# A nanobody against a DUF4258 domain-containing protein

Target, a DUF4258 domain-containing protein from Hyphomicrobiales: MSNIIPMKAPQPKKLSRQEFKNHVLKLLETGQVKVTAHLRRDHPERAISFRQIEMCLEKGTVQTDPFLNAYGNWQGEIYRHMAGQELIVVAALEWEEQVIVITAFEP

Starting binder, a nanobody: QVQLQESGGGLVQPGGSLRLSCAASGDVESIVRIGWYRQSPGKQRELVATINSLGYPNHVYSVKGRFTISRENAKNAWYLQMNSLKPEDTGVYYCHARLHDGEDSWGQGTQVTVSS

Computed backbone of the complex, before any changes:
């Protein structure tokens, strides 16, 4: 008897906008999202809440092609407009581990 | 910081039901995920179910169809409804919170005993 844990899929060499979004959604559904400390400190008076970031990750659109960043992680920008507010979330995928929210801002 | 308090454990016969509660206080808006874990004697703590801050639940195979994790939106409280309990479900059940900064918070645990 063995309890085989499926191996994590290797990180692809190419990633479309839709594939990037699909992986973000999968990790979001299991709560595998981390927001960097820098983001929390920079805008206390205009604080973009975790809930706003979360909704942008879920409902927003990847409008530019993802790219491999300096750390070797797929990085993309997710855009959402609602209720008179625009938000861009810059996110990177630690492949099948978590979404790292690098920054968020109102364009 | 988030503080967690479990309740609802107890002794129940096989086939019975219990509902565990987890109440959170402190910076509850930072929670990205709530989970229930359990630890049986002589074994490692294991995941039972999670629910993210958007309300998406996930249950491990061994409890799927018998246990249901849920959230009480207005009260910063989460529940684990446990039905069709089996002796192998016996253990200490812990509420866990993952925060968006990567930190973890744990409750003290509540004992569930299913006697055959």
């Amino acid at each position: 008897m063995s309890n085989i844990i499926p191996m994590k899929a290797p990180q692809p060499k190419k990633l479309s906008r839709q594939e990037f979004k699909n992986h973000v959604l999968k990790l979001l559904e299991t709560g595998q999202v981390k927001v960097t400390a820098h983001l929390r400190r920079d805008h206390p008076e205009r604080a973009i809440s975790f809930r706003q970031i979360e909704m942008c990750l879920e409902k927003g659109t990847v409008q530019t092609d993802p790219f491999l960043n300096a750390y070797g992680n797929w990085q993309g920008e997710i855009y959402r407009h609602m209720a008179g507010q625009e938000l861009i979330v810059v996110a990177a995928l630690e492949w099948e581990e978590q979404v790292i929210v690098i920054t968020a801002f109102e364009p | 910081q988030v503080q967690l308090q479990e309740s609802g454990g107890g002794l129940v016969q096989p086939g019975g039901s219990l509902r565990l509660s987890c109440a959170a206080s402190g910076d509850v808006e930072s929670i990205v995920r709530i989970g229930w874990y359990r630890q049986s004697p002589g074994k490692q703590r294991e995941l039972v179910a999670t629910i993210n801050s958007l309300g998406y639940p996930n249950h491990v195979y061994s409890v799927k169809g018998r246990f249901t994790i849920s959230r009480e939106n207005a009260k910063n409280a989460w529940y684990l409804q446990m039905n069709s309990l089996k002796p192998e479900d016996t253990g200490v059940y812990y509420c866990h919170a993952r925060l968006h900064d990567g930190e973890d918070s744990w409750g003290q645990g509540t004992q569930v005993t299913v006697s055959s």

The site comprises the target's Leu28–Val35 stretch, which runs from a helix through a short loop into a strand, and helical residues including Arg40, Phe50, Glu54 and Glu58. All three binding loops of the nanobody, CDR1 to CDR3, reach it. Numbering is sequential along each chain.

The structures and effects described here are computed predictions, unverified by experiment. Each mutant is compared with the parent sequence, meaning the best design so far.

## CDR2 and its CDR1 neighbours

The substitution p.Leu54Lys replaces a CDR2 leucine that rests against target Leu28, Glu54 and Glu58. If it is introduced, binding is predicted to weaken greatly. No reliable pose emerges. Although the glutamates might seem to invite a positive charge, nonpolar contact with target Leu28 probably matters more.

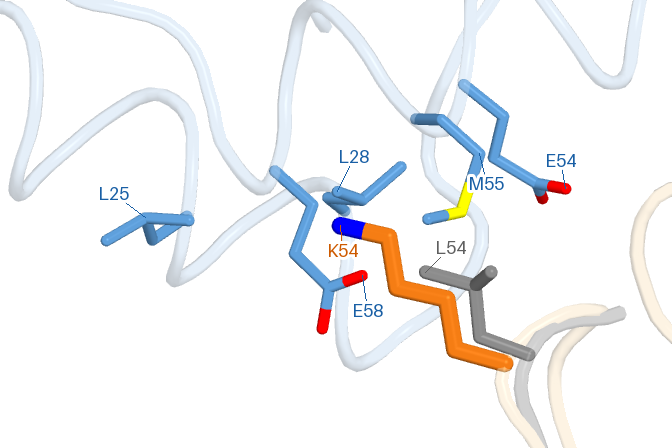
The p.Leu54Lys mutant is laid onto the parent pose, with the old side chain gray, the new one orange, and target Leu25, Leu28, Glu54, Met55 and Glu58 blue. In every panel, a dashed line is a polar contact in that particular model; the text follows the consensus of the predictions, so the two can differ.

Also in CDR2, p.Asn58Ser shortens a residue that only grazes target Thr30. In this mutant, predicted recognition is poorer. The binder cannot be placed with confidence, which so marginal a contact does not explain.

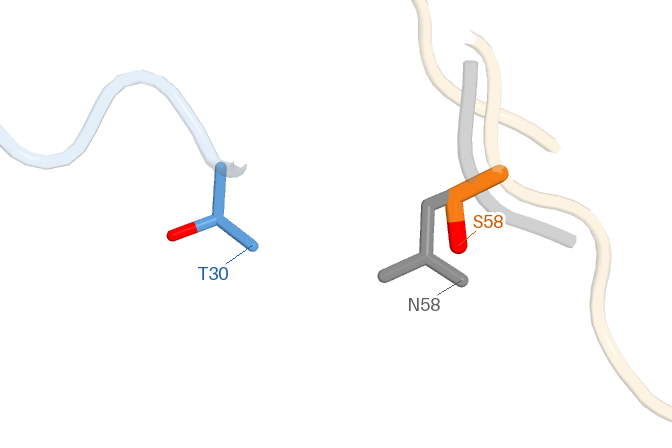
The p.Asn58Ser substitution is shown with target Thr30.

In CDR1, p.Val32Tyr replaces a valine lying against target Phe50. The resulting interface is likely far worse than that of the parent sequence. Its geometry is uncertain, but the tyrosine ring may be too bulky for the space.

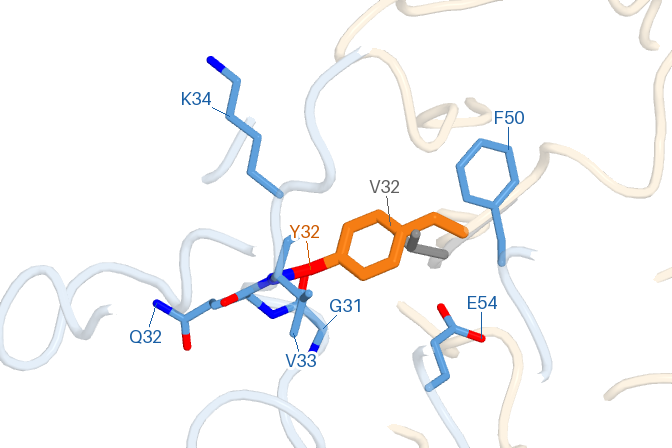
The p.Val32Tyr substitution is shown with target Gly31 to Lys34, Phe50 and Glu54.

The next mutant pairs p.Ile31Val with p.Asn52Asp. Binder Ile31 brushes target Phe50, while binder Asn52 lies against target Glu29 and hydrogen-bonds to the backbone there and at Leu28. The pair is predicted to be strongly affinity-reducing, and no dependable pose is found. Aspartate may fail because it cannot donate hydrogen bonds and brings negative charge near a glutamate, but neither substitution is tested alone.

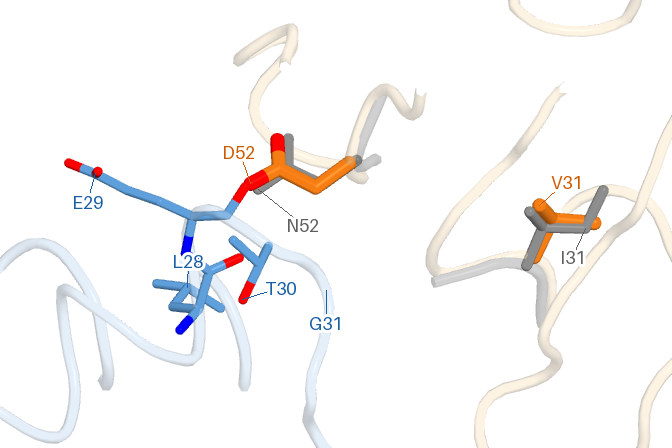
The p.Asn52Asp and p.Ile31Val mutant is laid onto the parent pose beside target Leu28 to Gly31.

## Along the target's loop and strand

Together, p.Arg33Tyr and p.Gly102Lys replace a CDR1 arginine bonded to the backbone of target Thr30 and a CDR3 glycine that scarcely reaches target Lys34. Their computed effect on binding is about neutral, and the starting sequence remains the parent. Binder Tyr33 lies on target Thr30 and Gly31, and binder Lys102 makes a backbone hydrogen bond to target Lys34. The pose shifts: binder Val32 and Arg98 gain contacts around the loop, while binder Tyr56 and His100 lose packing against target Glu29 and Arg40, respectively. Gains and losses may cancel.

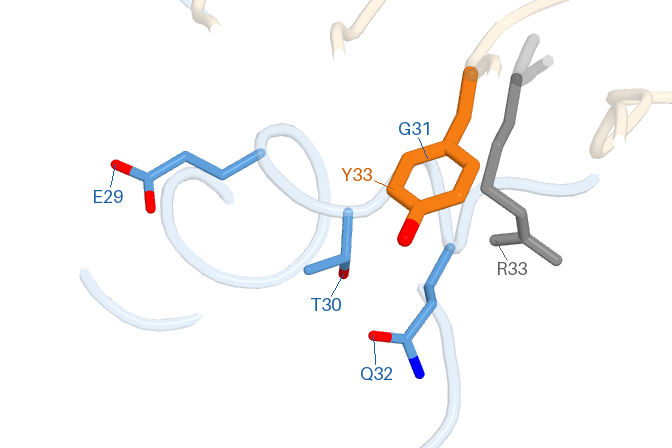
The p.Arg33Tyr substitution is shown with target Glu29 to Gln32.

In CDR3, p.Asp101Ser removes a carboxylate in faint contact with target Lys34, Val35 and Arg40. As modelled, it appears to enhance binding, and it is carried forward. Serine still skims target Lys34 and Val35, and binder framework Arg71 no longer sits close to target Arg51. Relief of that repulsion may help, as may the lower cost of stripping water from a neutral side chain.

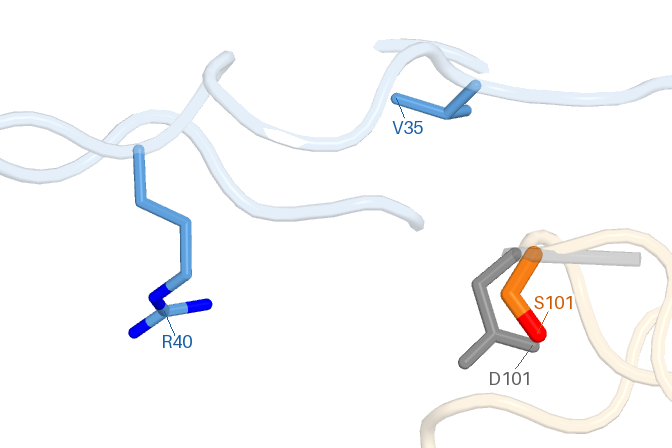
The p.Asp101Ser substitution is shown with target Val35 and Arg40.

The substitution p.Asn52Thr replaces the asparagine bonded to the backbone of target Leu28 and Glu29. If it is introduced, binding is expected to improve greatly, and it joins the parent sequence. Threonine nestles against target Thr30 and Gly31. Binder Arg33 and Asn58 gain hydrogen bonds to the backbone of target Gly31 and Glu29, respectively. The compact, branched side chain probably fits the loop better and lets its neighbours engage.

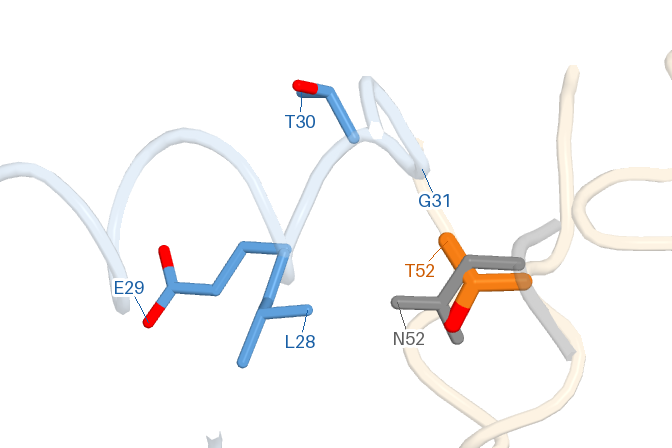
The p.Asn52Thr substitution is shown with target Leu28 to Gly31.

Next, p.Pro57Thr accompanies p.His100Phe. Binder Pro57 has no persistent target contact, whereas binder His100 pairs backbone to backbone with target Val35 and touches target Val35, Arg40 and Phe50. In this mutant, predicted recognition is better, and both substitutions are kept. Binder Thr57 still makes no steady contact. Binder Phe100 retains the backbone bond and sits among target Val33, Val35, Phe50 and Glu54, while binder Val32 loses its packing against that Phe50. A phenyl ring plausibly suits this largely nonpolar patch, although its contribution is not isolated.

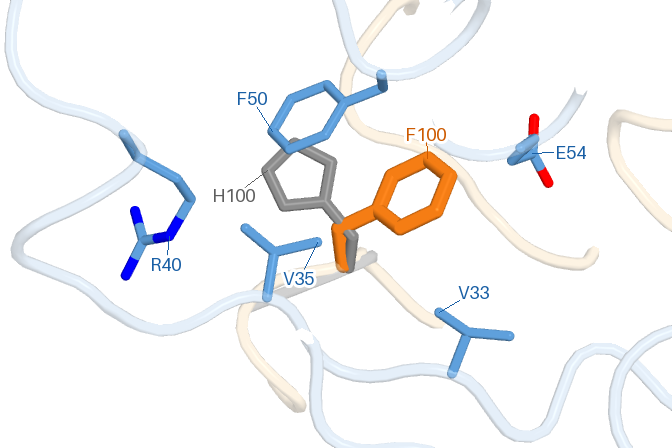
The p.His100Phe substitution is shown with target Val33, Val35, Arg40, Phe50 and Glu54.

## Against the target's helices

In CDR1, p.Ser30Thr adds a methyl group to a serine that hardly meets target Phe50. The interface is likely about as good as that of the parent sequence, which is retained. The threonine presses against target Phe50, but binder Arg33 loses its bond to target Gly31, perhaps an even trade.

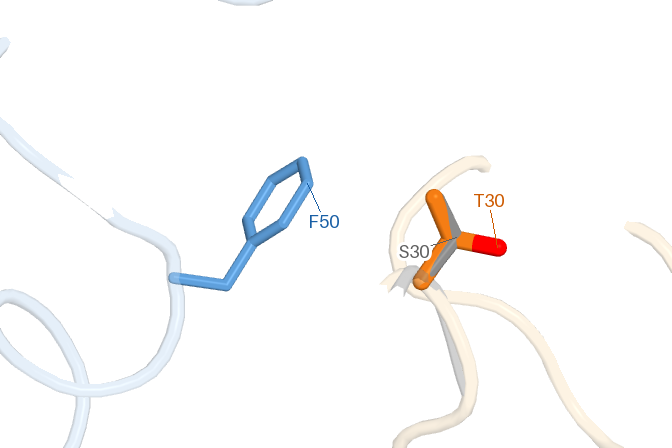
The p.Ser30Thr substitution is shown with target Phe50.

The substitution p.Asn58Lys replaces the asparagine now bonded to the backbone of target Glu29. The mutant is predicted to be roughly affinity-neutral and is not adopted. Lysine instead lies along target Thr30, where its long side chain may compensate for the missing bond.

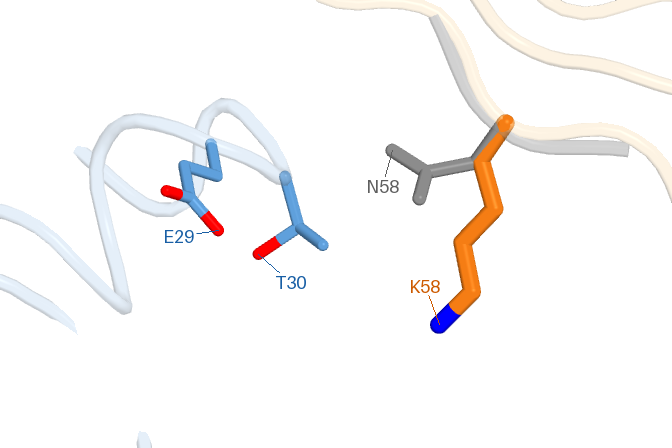
The p.Asn58Lys substitution is shown with target Glu29 and Thr30.

With p.Leu54Phe, a ring replaces the leucine seated among target Leu28, Glu54 and Glu58. The computed effect is strongly unfavorable for binding. Phenylalanine keeps those partners and adds target Met55, but binder Tyr56 loses its packing against target Glu58, and binder Asn58 its bond to target Glu29. The extra bulk probably unseats the rest of CDR2.

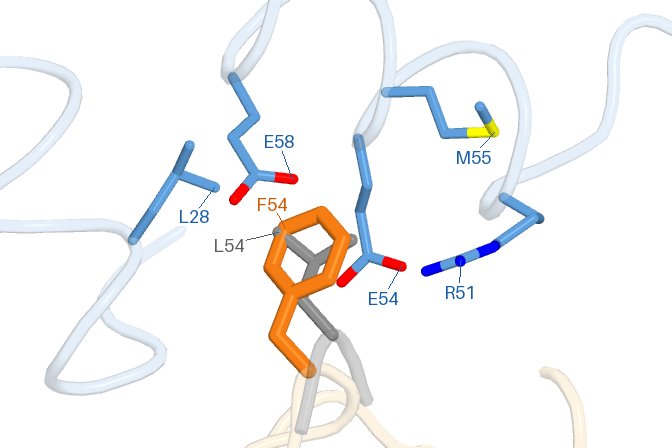
The p.Leu54Phe substitution is shown with target Leu28, Arg51, Glu54, Met55 and Glu58.

The pair p.Ser30Leu and p.Val32Ile enlarges two CDR1 residues, the first grazing target Phe50 and the second now resting on target Gly31. As modelled, the pair appears to impair binding. Leucine meets target Phe50, and isoleucine contacts target Gly31, Val33 and Glu54, but binder Arg33 and Thr52 both lose their hold on target Gly31. Added bulk may disturb the fit at the loop, though either substitution could be responsible.

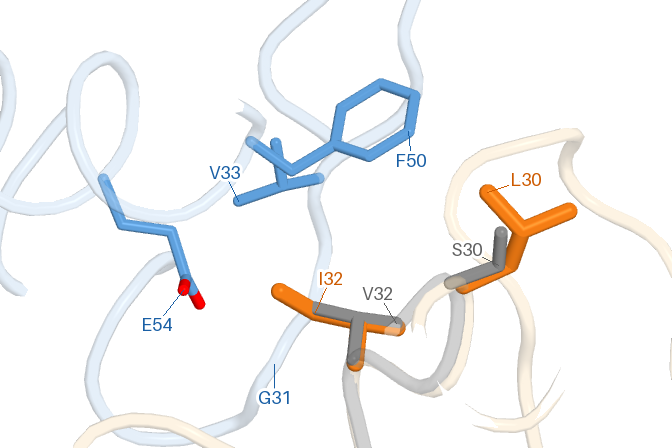
The p.Val32Ile and p.Ser30Leu substitutions are shown with target Gly31, Val33, Phe50 and Glu54.

## The CDR3 patch and nearby polar contacts

The substitution p.Phe100Arg replaces the ring lying among target Val33, Val35, Phe50 and Glu54. If it is introduced, binding is predicted to weaken. Arginine keeps the backbone bond but gives up target Val33 and Glu54, and its charge approaches target Arg40. Binder Val32 regains target Phe50, while binder Arg33 loses its bond to target Gly31. Reduced packing, compounded by repulsion, is the likely cause.

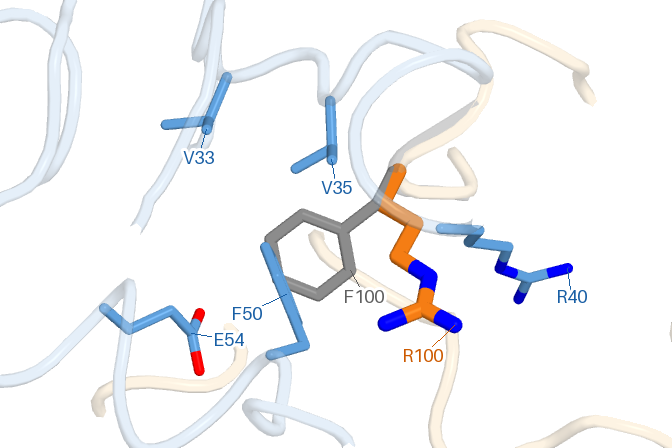
The p.Phe100Arg substitution is shown with target Val33, Val35, Arg40, Phe50 and Glu54.

In CDR1, p.Arg33Leu removes the side chain bonded to the backbone of target Thr30 and Gly31. In this mutant, predicted recognition is essentially intact, and the parent sequence stands. Leucine only brushes those residues, suggesting that the arginine's bonds yield little net gain over bonds to water.

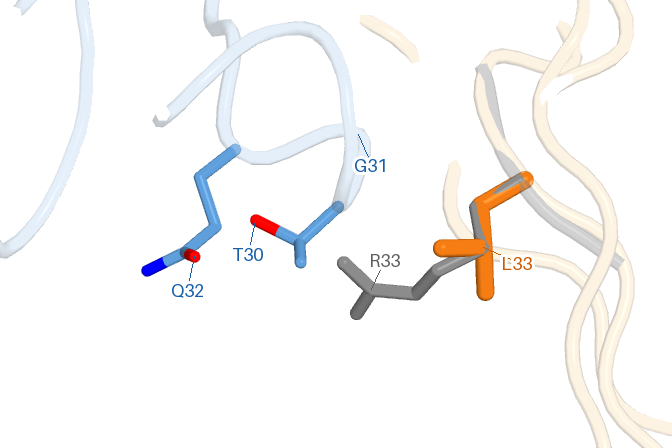
The p.Arg33Leu substitution is shown with target Thr30, Gly31 and Gln32.

With p.Phe100Ile, a branched aliphatic group replaces the ring contacting target Val33, Val35, Phe50 and Glu54. The interface is likely worse than that of the parent sequence. Isoleucine preserves the backbone bond but reaches only target Val35 and Phe50. Binder Arg98 gains a hydrogen bond to target Gln98, while binder Val32 and Arg33 lose contacts with target Gly31. Hydrophobicity without the ring's reach seems insufficient.

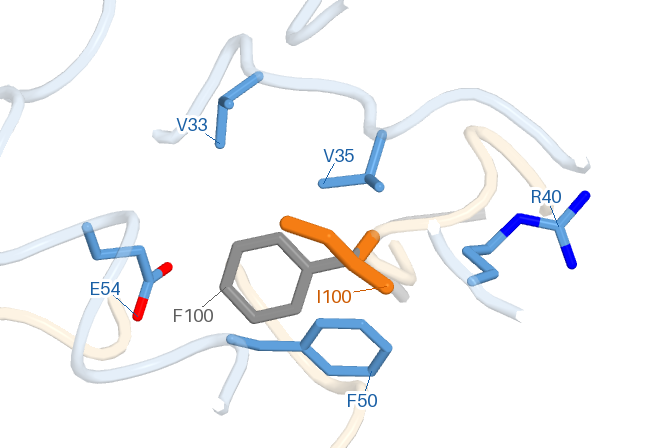
The p.Phe100Ile substitution is shown with target Val33, Val35, Arg40, Phe50 and Glu54.

In CDR2, p.Ser53Asn replaces a serine hydrogen-bonded to target Glu54. The mutant is predicted to be about affinity-neutral and is not carried forward. Asparagine keeps that bond, leans on the glutamate and adds a backbone hydrogen bond to target Arg51. The bond common to both residues may be all this position needs.

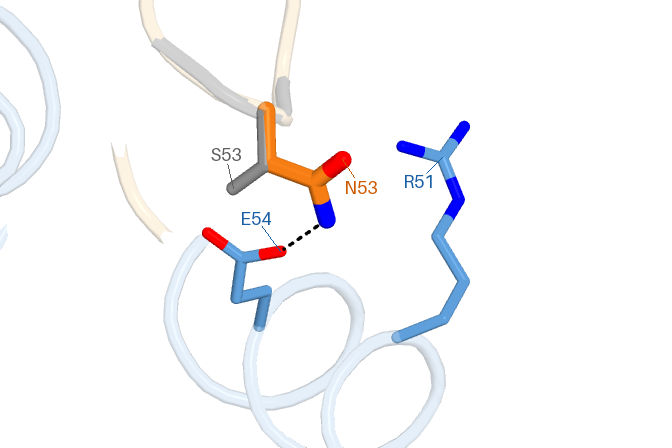
The p.Ser53Asn substitution is shown with target Arg51 and Glu54.

## The interface as a whole

The best design carries p.Asn52Thr, p.Pro57Thr, p.His100Phe and p.Asp101Ser. It has a confidently modelled interface and is predicted to bind far better than the starting nanobody.

Its sequence: QVQLQESGGGLVQPGGSLRLSCAASGDVESIVRIGWYRQSPGKQRELVATITSLGYTNHVYSVKGRFTISRENAKNAWYLQMNSLKPEDTGVYYCHARLFSGEDSWGQGTQVTVSS

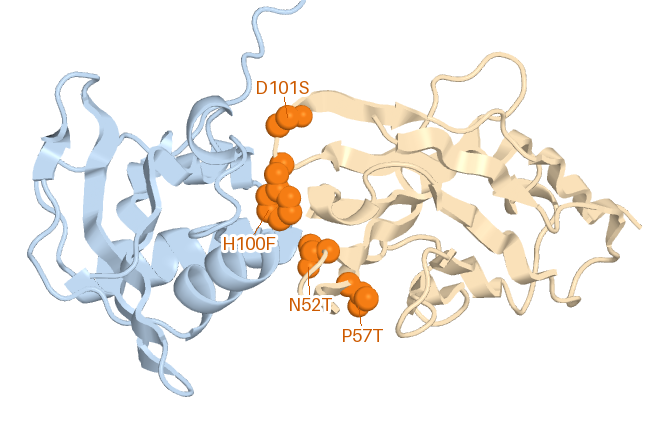
The final complex shows the target in pale blue and the binder in pale orange, with side chains that differ from the start as orange spheres.

The predictions favor an interface carried by binder positions 52, 54 and 100. Position 52 does best with compact threonine against target Thr30 and Gly31, and position 54 with leucine beside target Leu28. At 100, phenylalanine spans target Val33, Val35 and Phe50 while its backbone pairs with the strand. Supporting preferences in the binder are valine at 32, a hydrogen-bond donor at 53 and serine over aspartate at 101. Position 33 is tolerant, and 58 accepts asparagine or lysine.

The predictions disfavor lysine or phenylalanine at binder position 54, tyrosine at 32, serine at 58, arginine or isoleucine at 100, and possibly aspartate at 52. They also argue against added bulk that wins local contacts at the expense of its neighbours' fit.